# Tuning a minibinder against bacteriohemerythrin

The patch of bacteriohemerythrin that our binder covers is mostly helical, with a short loop at one side. Leucines, a valine and a serine occupy its middle, with basic residues in the loop and acidic ones toward the other end.

The target sequence: MITWREEFRLGVEEIDKQHKRIFDIANEAYDLLKDEFHLDKYDRIVDIIKDLKNYAVYHFDYEENYMKSIGYRKLLSHKVLHDDFKEKINNIDLDKVDENQDEYIKEILNFVVDWIESHILKTDRLYAEKDLKT

The starting binder, 67 residues long: NPLSPAERKAREDRIAFADAQLAVAMYRSRMRDAIRNMGGEEARRKVEELMRRLAATLALYPELLQQ

Here is the predicted structure of the unmutated complex.
């Protein structure tokens, strides 16, 4: 579970909105995993993980186009990091997501959230690094 | 003294070229890892994908083909 913090804000409105959306999708899965009474819980969690995967790909494409549009000089190495993550999420074995695999589901969600958080704070900040007091 | 427009462009071009070199090195590292750590067919598919991504980078900076 991750709560949006102001340190995640880059100041690029659409990118900040998309980062929040990634966290919102992940939190839907965390909440559902804790819900003892939801019928078809694990089928729903599989759908949410698919949504998270698809949204992350969309977000990275958007972000790379943004970096290109502002002439960001370190786009190419940044894109390699996006490509690494996209491959890892594409290799998630959704056939293993069932009622006996709560720890596997938690590992998937934690991996995605931790990667995105670290990526925002360490890497995305570099293209948004601005001092509005110039 | 602040950089002239030509000096600023030259600095930014050097930064972008160094970043392209880094991206190429990162892709080559992933290819070596795949060969070392994956089965033959899985490694082959991974290396082919990484080579496509590397080629896209080299299309932007063809002088890197000489390394």

The binder's helix 1 runs from the target's R73 and K74, past L76, S77 and V80, to D83 and D84. Helix 2 meets the target's L76, D83 and E87. All structures and binding outcomes here are computed predictions, not measurements.

Each mutant is built from, and compared with, the best design so far, which we call the template. Substitutions are always in the binder.

## M26W and R30N

Q: Do M26W and R30N reduce the binder's affinity for the target?

A: Yes, predicted affinity drops sharply. On the template's helix 1, M26 rests against the target's S77, V80 and L81, while R30 forms a salt bridge with the target's D84. The mutant has no reliable docked position. Tryptophan may be too bulky for methionine's place, and asparagine is short and uncharged, so either could be responsible.

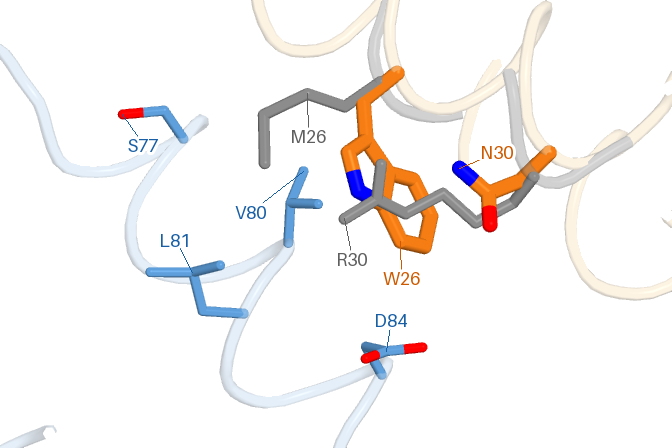
M26W and R30N near the target's S77, V80, L81 and D84, with old side chains in gray, new ones in orange and target residues in blue. These views use one predicted model apiece and draw its polar contacts as dashes; the description keeps to bonds found in a majority of the models.

## M26Q and R30K

Q: True or false: with M26Q and R30K, the binder no longer binds as well as the template.

A: True, it is predicted to bind far less well. These are gentler substitutions, since glutamine is about methionine's size and lysine keeps arginine's charge, yet no convincing complex emerges. Perhaps the target's V80 and L81 need a nonpolar partner, or its D84 needs arginine's reach and forked tip.

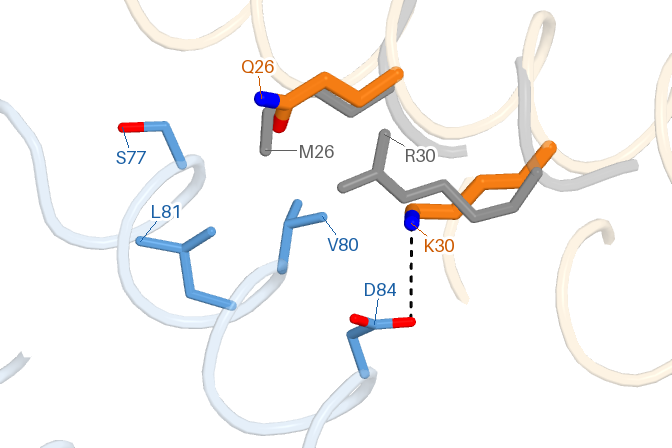
M26Q and R30K beside the target's S77, V80, L81 and D84.

## A23D and Y27W

Q: What's the likely effect of A23D and Y27W?

A: Likely a large loss in binding. On helix 1, A23 sits against the target's L76, and Y27 leans on the target's V80 while hydrogen-bonding to its D83. The mutant cannot be placed with confidence. Aspartate would press a charge against a leucine, and tryptophan lacks tyrosine's hydroxyl, so both are plausible culprits.

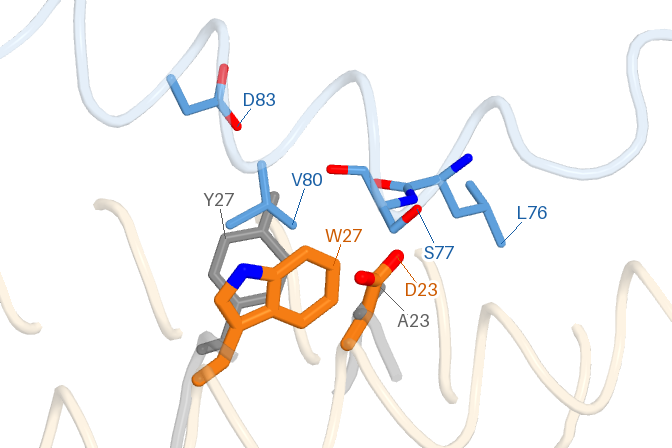
A23D and Y27W laid onto the template's pose, with the target's L76, S77, V80 and D83.

## D19P and L60F

Q: Could D19P and L60F boost binding to the target?

A: No, they likely reduce it. The binder's D19 hydrogen-bonds to the backbone of the target's L76 and S77, and to the S77 side chain. Proline cannot do this, tends to disrupt helices, and only grazes the target's R73 and L76.

The binder shifts, and position 60 on helix 2 trades the target's L76 for its E64, N65, K68, L75 and K79. The binder's E12 loses its salt bridge to the target's R73, while R53 switches from the target's D83 to E87. The new contacts apparently fail to repay the losses.

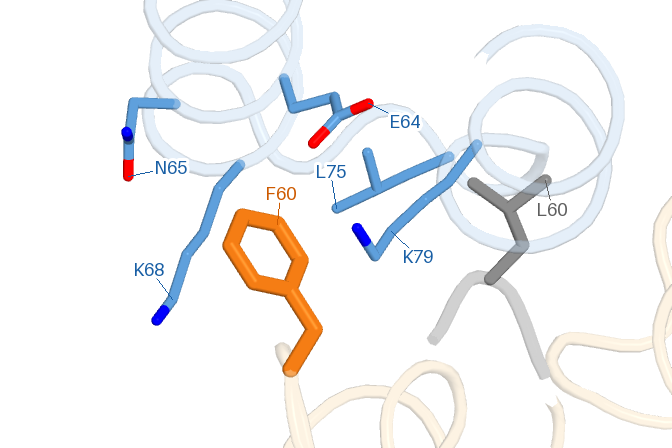
L60F with the target's E64, N65, K68, L75 and K79, the old binder laid onto the new pose.

## L22Q and M38E

Q: Should I prioritize L22Q and M38E when choosing which binders to make?

A: Yes, predicted binding rises, and this mutant becomes the template. Q22 on helix 1 touches the target's S77 just as leucine does, and loop position 38 has no lasting target contact in either form. A polar amide may suit the serine, but the contacts do not explain the gain. The mutant even brings like charges together: binder E42 near target E87, and binder R53 near target K79.

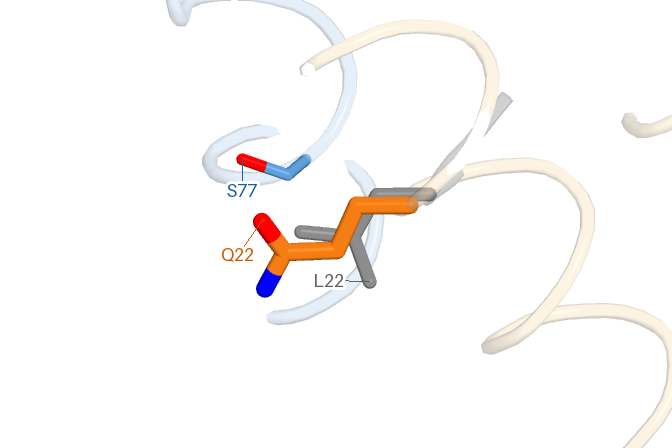
L22Q next to the target's S77.

## R11N and R30H

Q: Do R11N and R30H reduce the binder's affinity?

A: Yes, modelled affinity falls steeply. Early in helix 1, R11 hydrogen-bonds to the backbone of the target's K133, a link that asparagine loses. H30 still touches the target's D84, but without the salt bridge. Histidine is shorter than arginine and mostly neutral, suggesting that contact alone is not enough here, though R11N may share the blame.

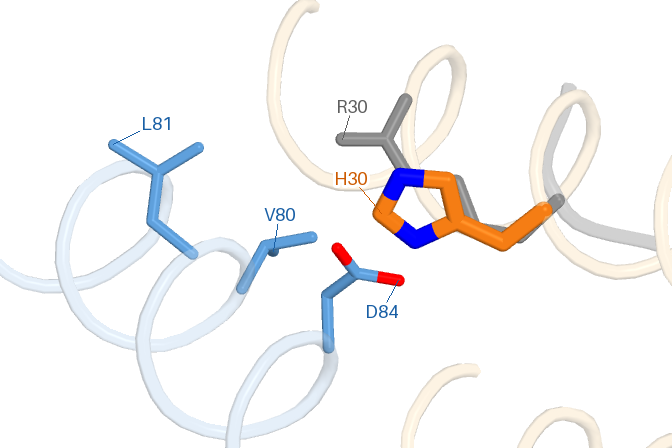
R30H with the target's V80, L81 and D84.

## R8W and D19Q

Q: True or false: with R8W and D19Q, the binder falls short of the template.

A: True, its computed binding is much weaker. No dependable pose remains. R8 has no regular target contact to lose, so suspicion falls on D19Q. Aspartate's compact, charged carboxylate is well suited to accepting hydrogen bonds from the target's backbone at L76 and S77, and a longer, neutral glutamine may not reproduce that fit.

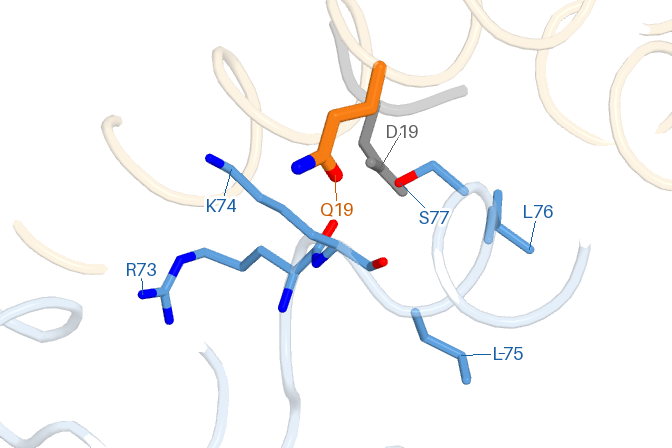
D19Q laid onto the template's pose, beside target residues R73 through S77.

## D19E and A23F

Q: What's the likely effect of D19E and A23F?

A: Likely a severe loss in binding. The mutant's placement on the target is uncertain. Glutamate keeps D19's charge, but its extra carbon could misalign the hydrogen bonds to the target's L76 and S77. A helical turn away, phenylalanine may crowd the spot where alanine meets that same leucine. This pair cannot separate the two effects.

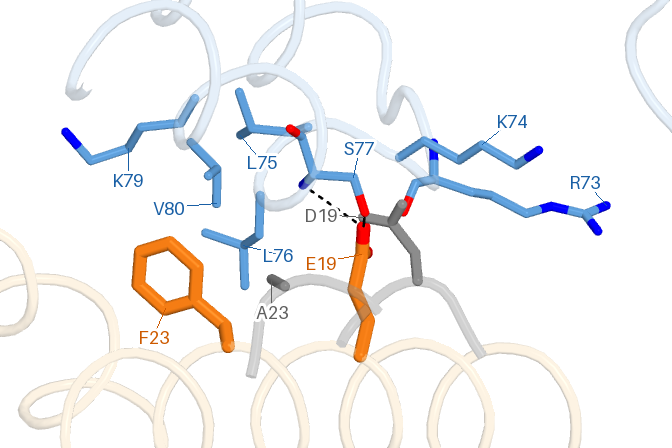
D19E and A23F with target residues R73 through S77, K79 and V80.

## I15E and E42T

Q: Could I15E and E42T strengthen binding?

A: No, binding likely stays about level, so the template is unchanged. I15 on helix 1 lies against the target's R73 and K74. Glutamate keeps only the R73 contact and forms no salt bridge, while the binder's D19 also picks up that arginine. On helix 2, E42T removes a negative charge near the target's E87. Small gains and losses may cancel.

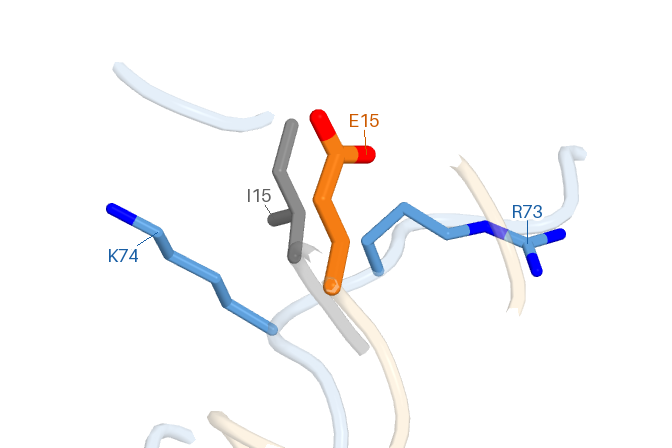
I15E beside the target's R73 and K74.

## A16D and Y61I

Q: Should I prioritize A16D and Y61I?

A: There is no particular reason to, as predicted binding is about the same, and we keep the template. A16 only brushes the target's R73, and aspartate fails to engage it despite the opposite charge. On helix 2, isoleucine preserves tyrosine's contact with the target's L76, suggesting that nonpolar surface is what position 61 supplies. Elsewhere, the binder's R53 loses its salt bridge to the target's D83, while the like-charge pairings ease.

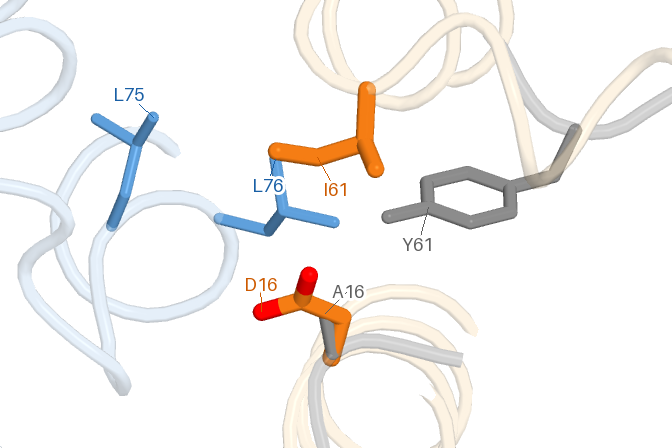
Y61I and A16D with the target's L75 and L76, the old binder laid onto the new pose.

## A16L and R28L

Q: Do A16L and R28L reduce the binder's affinity?

A: No, they raise predicted affinity, and both join the template. Position 16 exchanges a glancing contact with the target's R73 for one with L76, and position 28, also on helix 1, has no stable partner on the target before or after.

The benefit may be indirect. The binder's D19 adds a hydrogen bond to the target's L75 backbone, and R53 gains a salt bridge with the target's E87, although E12 no longer rests on the target's R73. Neither leucine can be credited alone.

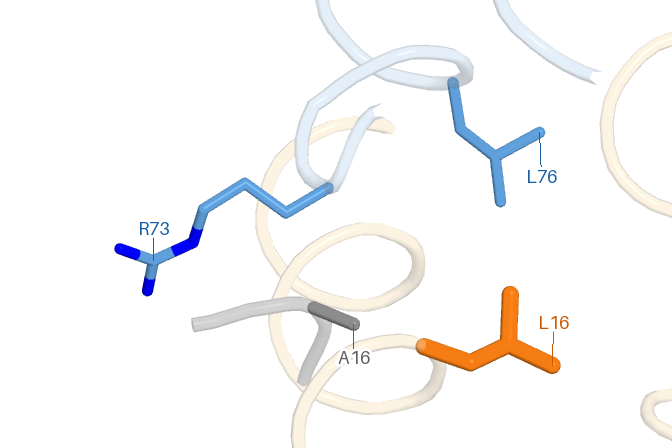
A16L with the target's R73 and L76.

## R30M and R45E

Q: True or false: with R30M and R45E, the binder no longer binds as well as the template.

A: True, it is expected to bind far less well. Methionine cannot keep R30's salt bridge to the target's D84, and the binder adopts a different pose, with M30 against the target's I70 and G71. Position 45 on helix 2 has no persistent contact either way. Both substitutions remove positive charge, which may make the target's acidic end less welcoming.

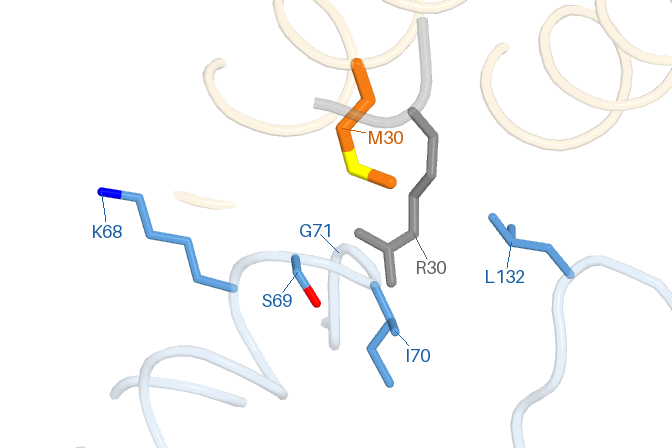
R30M with target residues K68 through G71 and L132, the old binder laid onto the new pose.

## D19R and L60P

Q: What's the likely effect of D19R and L60P?

A: Likely a major loss in binding. In the template, D19 hydrogen-bonds along the target's backbone from L75 to S77, and L60 nestles against the target's L75, L76 and K79. The mutant yields no trustworthy pose. Arginine puts a long, positive side chain beside the target's basic loop, and proline probably distorts helix 2.

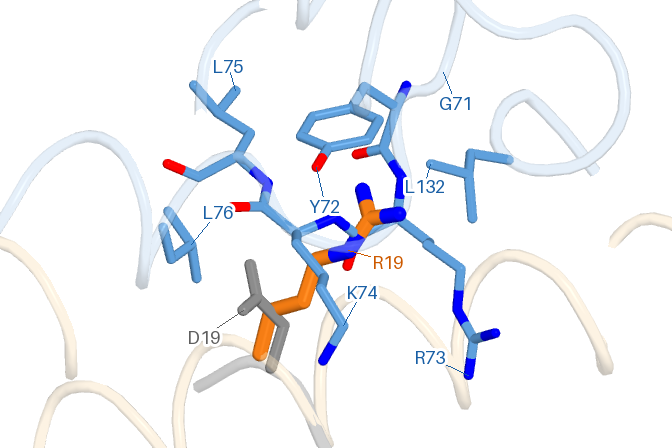
D19R laid onto the template's pose, with target residues G71 through L76 and L132.

## A20V and M26Q

Q: Could A20V and M26Q boost binding?

A: No, they likely reduce it greatly. On helix 1, V20 makes fuller contact with the target's L76 than alanine does. But where M26 spans the target's S77, V80 and L81, glutamine keeps only V80. Losing that largely nonpolar fit would agree with the other M26 mutants, although valine, a poorer helix former than alanine, may contribute.

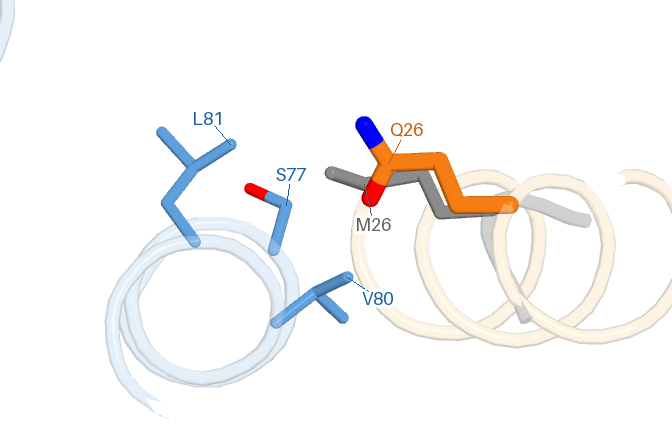
M26Q beside the target's S77, V80 and L81.

## A59R and Y61F

Q: Should I prioritize A59R and Y61F?

A: Yes, computed binding improves, making this the new template. On helix 2, F61 keeps tyrosine's contact with the target's L76 but not L75, and position 59 holds no consistent contact in either form. Over on helix 1, E12 and L16 settle against the target's R73 and I15 against its K74, while D19 gives up its bond to the target's L75 backbone. Dropping the hydroxyl may suit a leucine neighbour, but A59R could also matter.

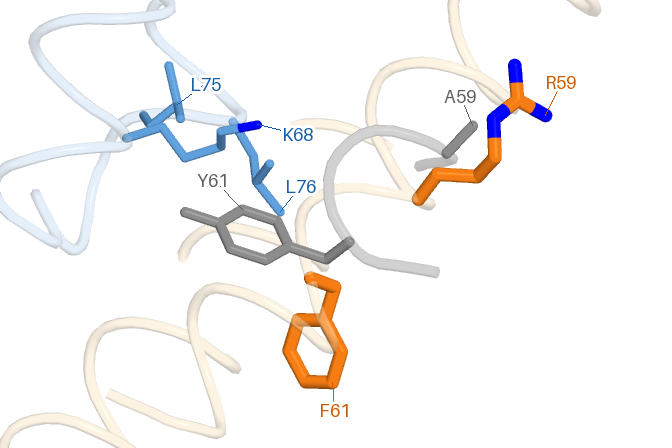
Y61F and A59R with the target's K68, L75 and L76.

## R11E and R32I

Q: Do R11E and R32I reduce the binder's affinity?

A: No, predicted affinity stays about as it is, and neither is carried forward. On helix 1, R11 only skims the target's T134, glutamate loses that touch, and position 32 does not engage the target steadily as either residue. Tolerating a charge reversal at position 11 hints that R30H was the costlier partner of R11N, though the template has changed since then.

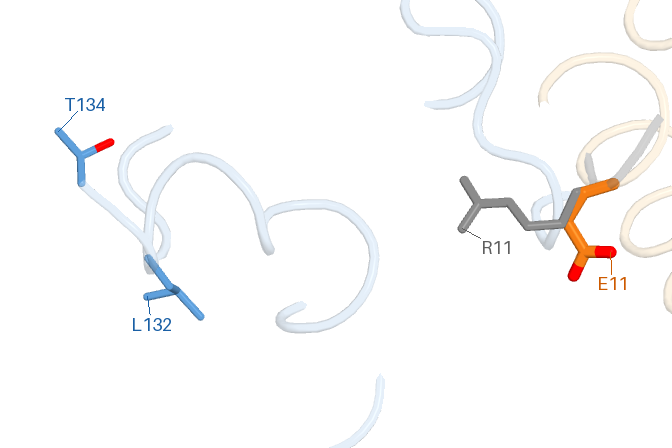
R11E with the target's L132 and T134.

## The resulting design

The best design carries L22Q, M38E, A16L, R28L, A59R and Y61F, and is predicted to bind far better than the start, in a confidently modelled complex.

Its sequence: NPLSPAERKAREDRILFADAQQAVAMYLSRMRDAIRNEGGEEARRKVEELMRRLAATLRLFPELLQQ

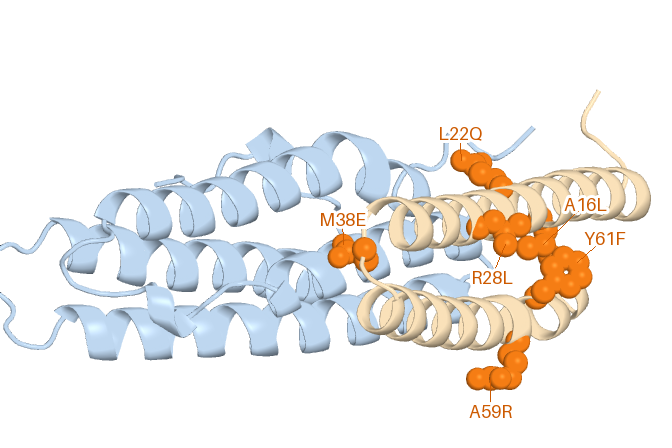
The final complex, with the target in pale blue, the binder in pale orange and side chains that differ from the start as orange spheres.

## What this target wants

The predictions favor a helix 1 that keeps an aspartate at 19 for the target's L76 and S77 backbone, a methionine at 26 for its V80 and L81, and an arginine at 30 for its D84. They also favor leaving the binder's small A23 against the target's L76, and Y27 within reach of the target's D83. Every mutant altering these positions loses predicted binding, though each carries a second substitution.

Around the target's L76, the models favor nonpolar side chains on helix 2, such as L60 and F61. Binder arginines at 45 and 53 pair with the target's E87 and D83 in the final complex. There is more freedom at binder positions 15, 16, 22 and 61, and the predicted gains all pair a substitution at a modest contact with one away from the interface.

The predictions argue against prolines in the contacting helices, bulk or charge at position 23, and even conservative-looking replacements for D19, M26 and R30.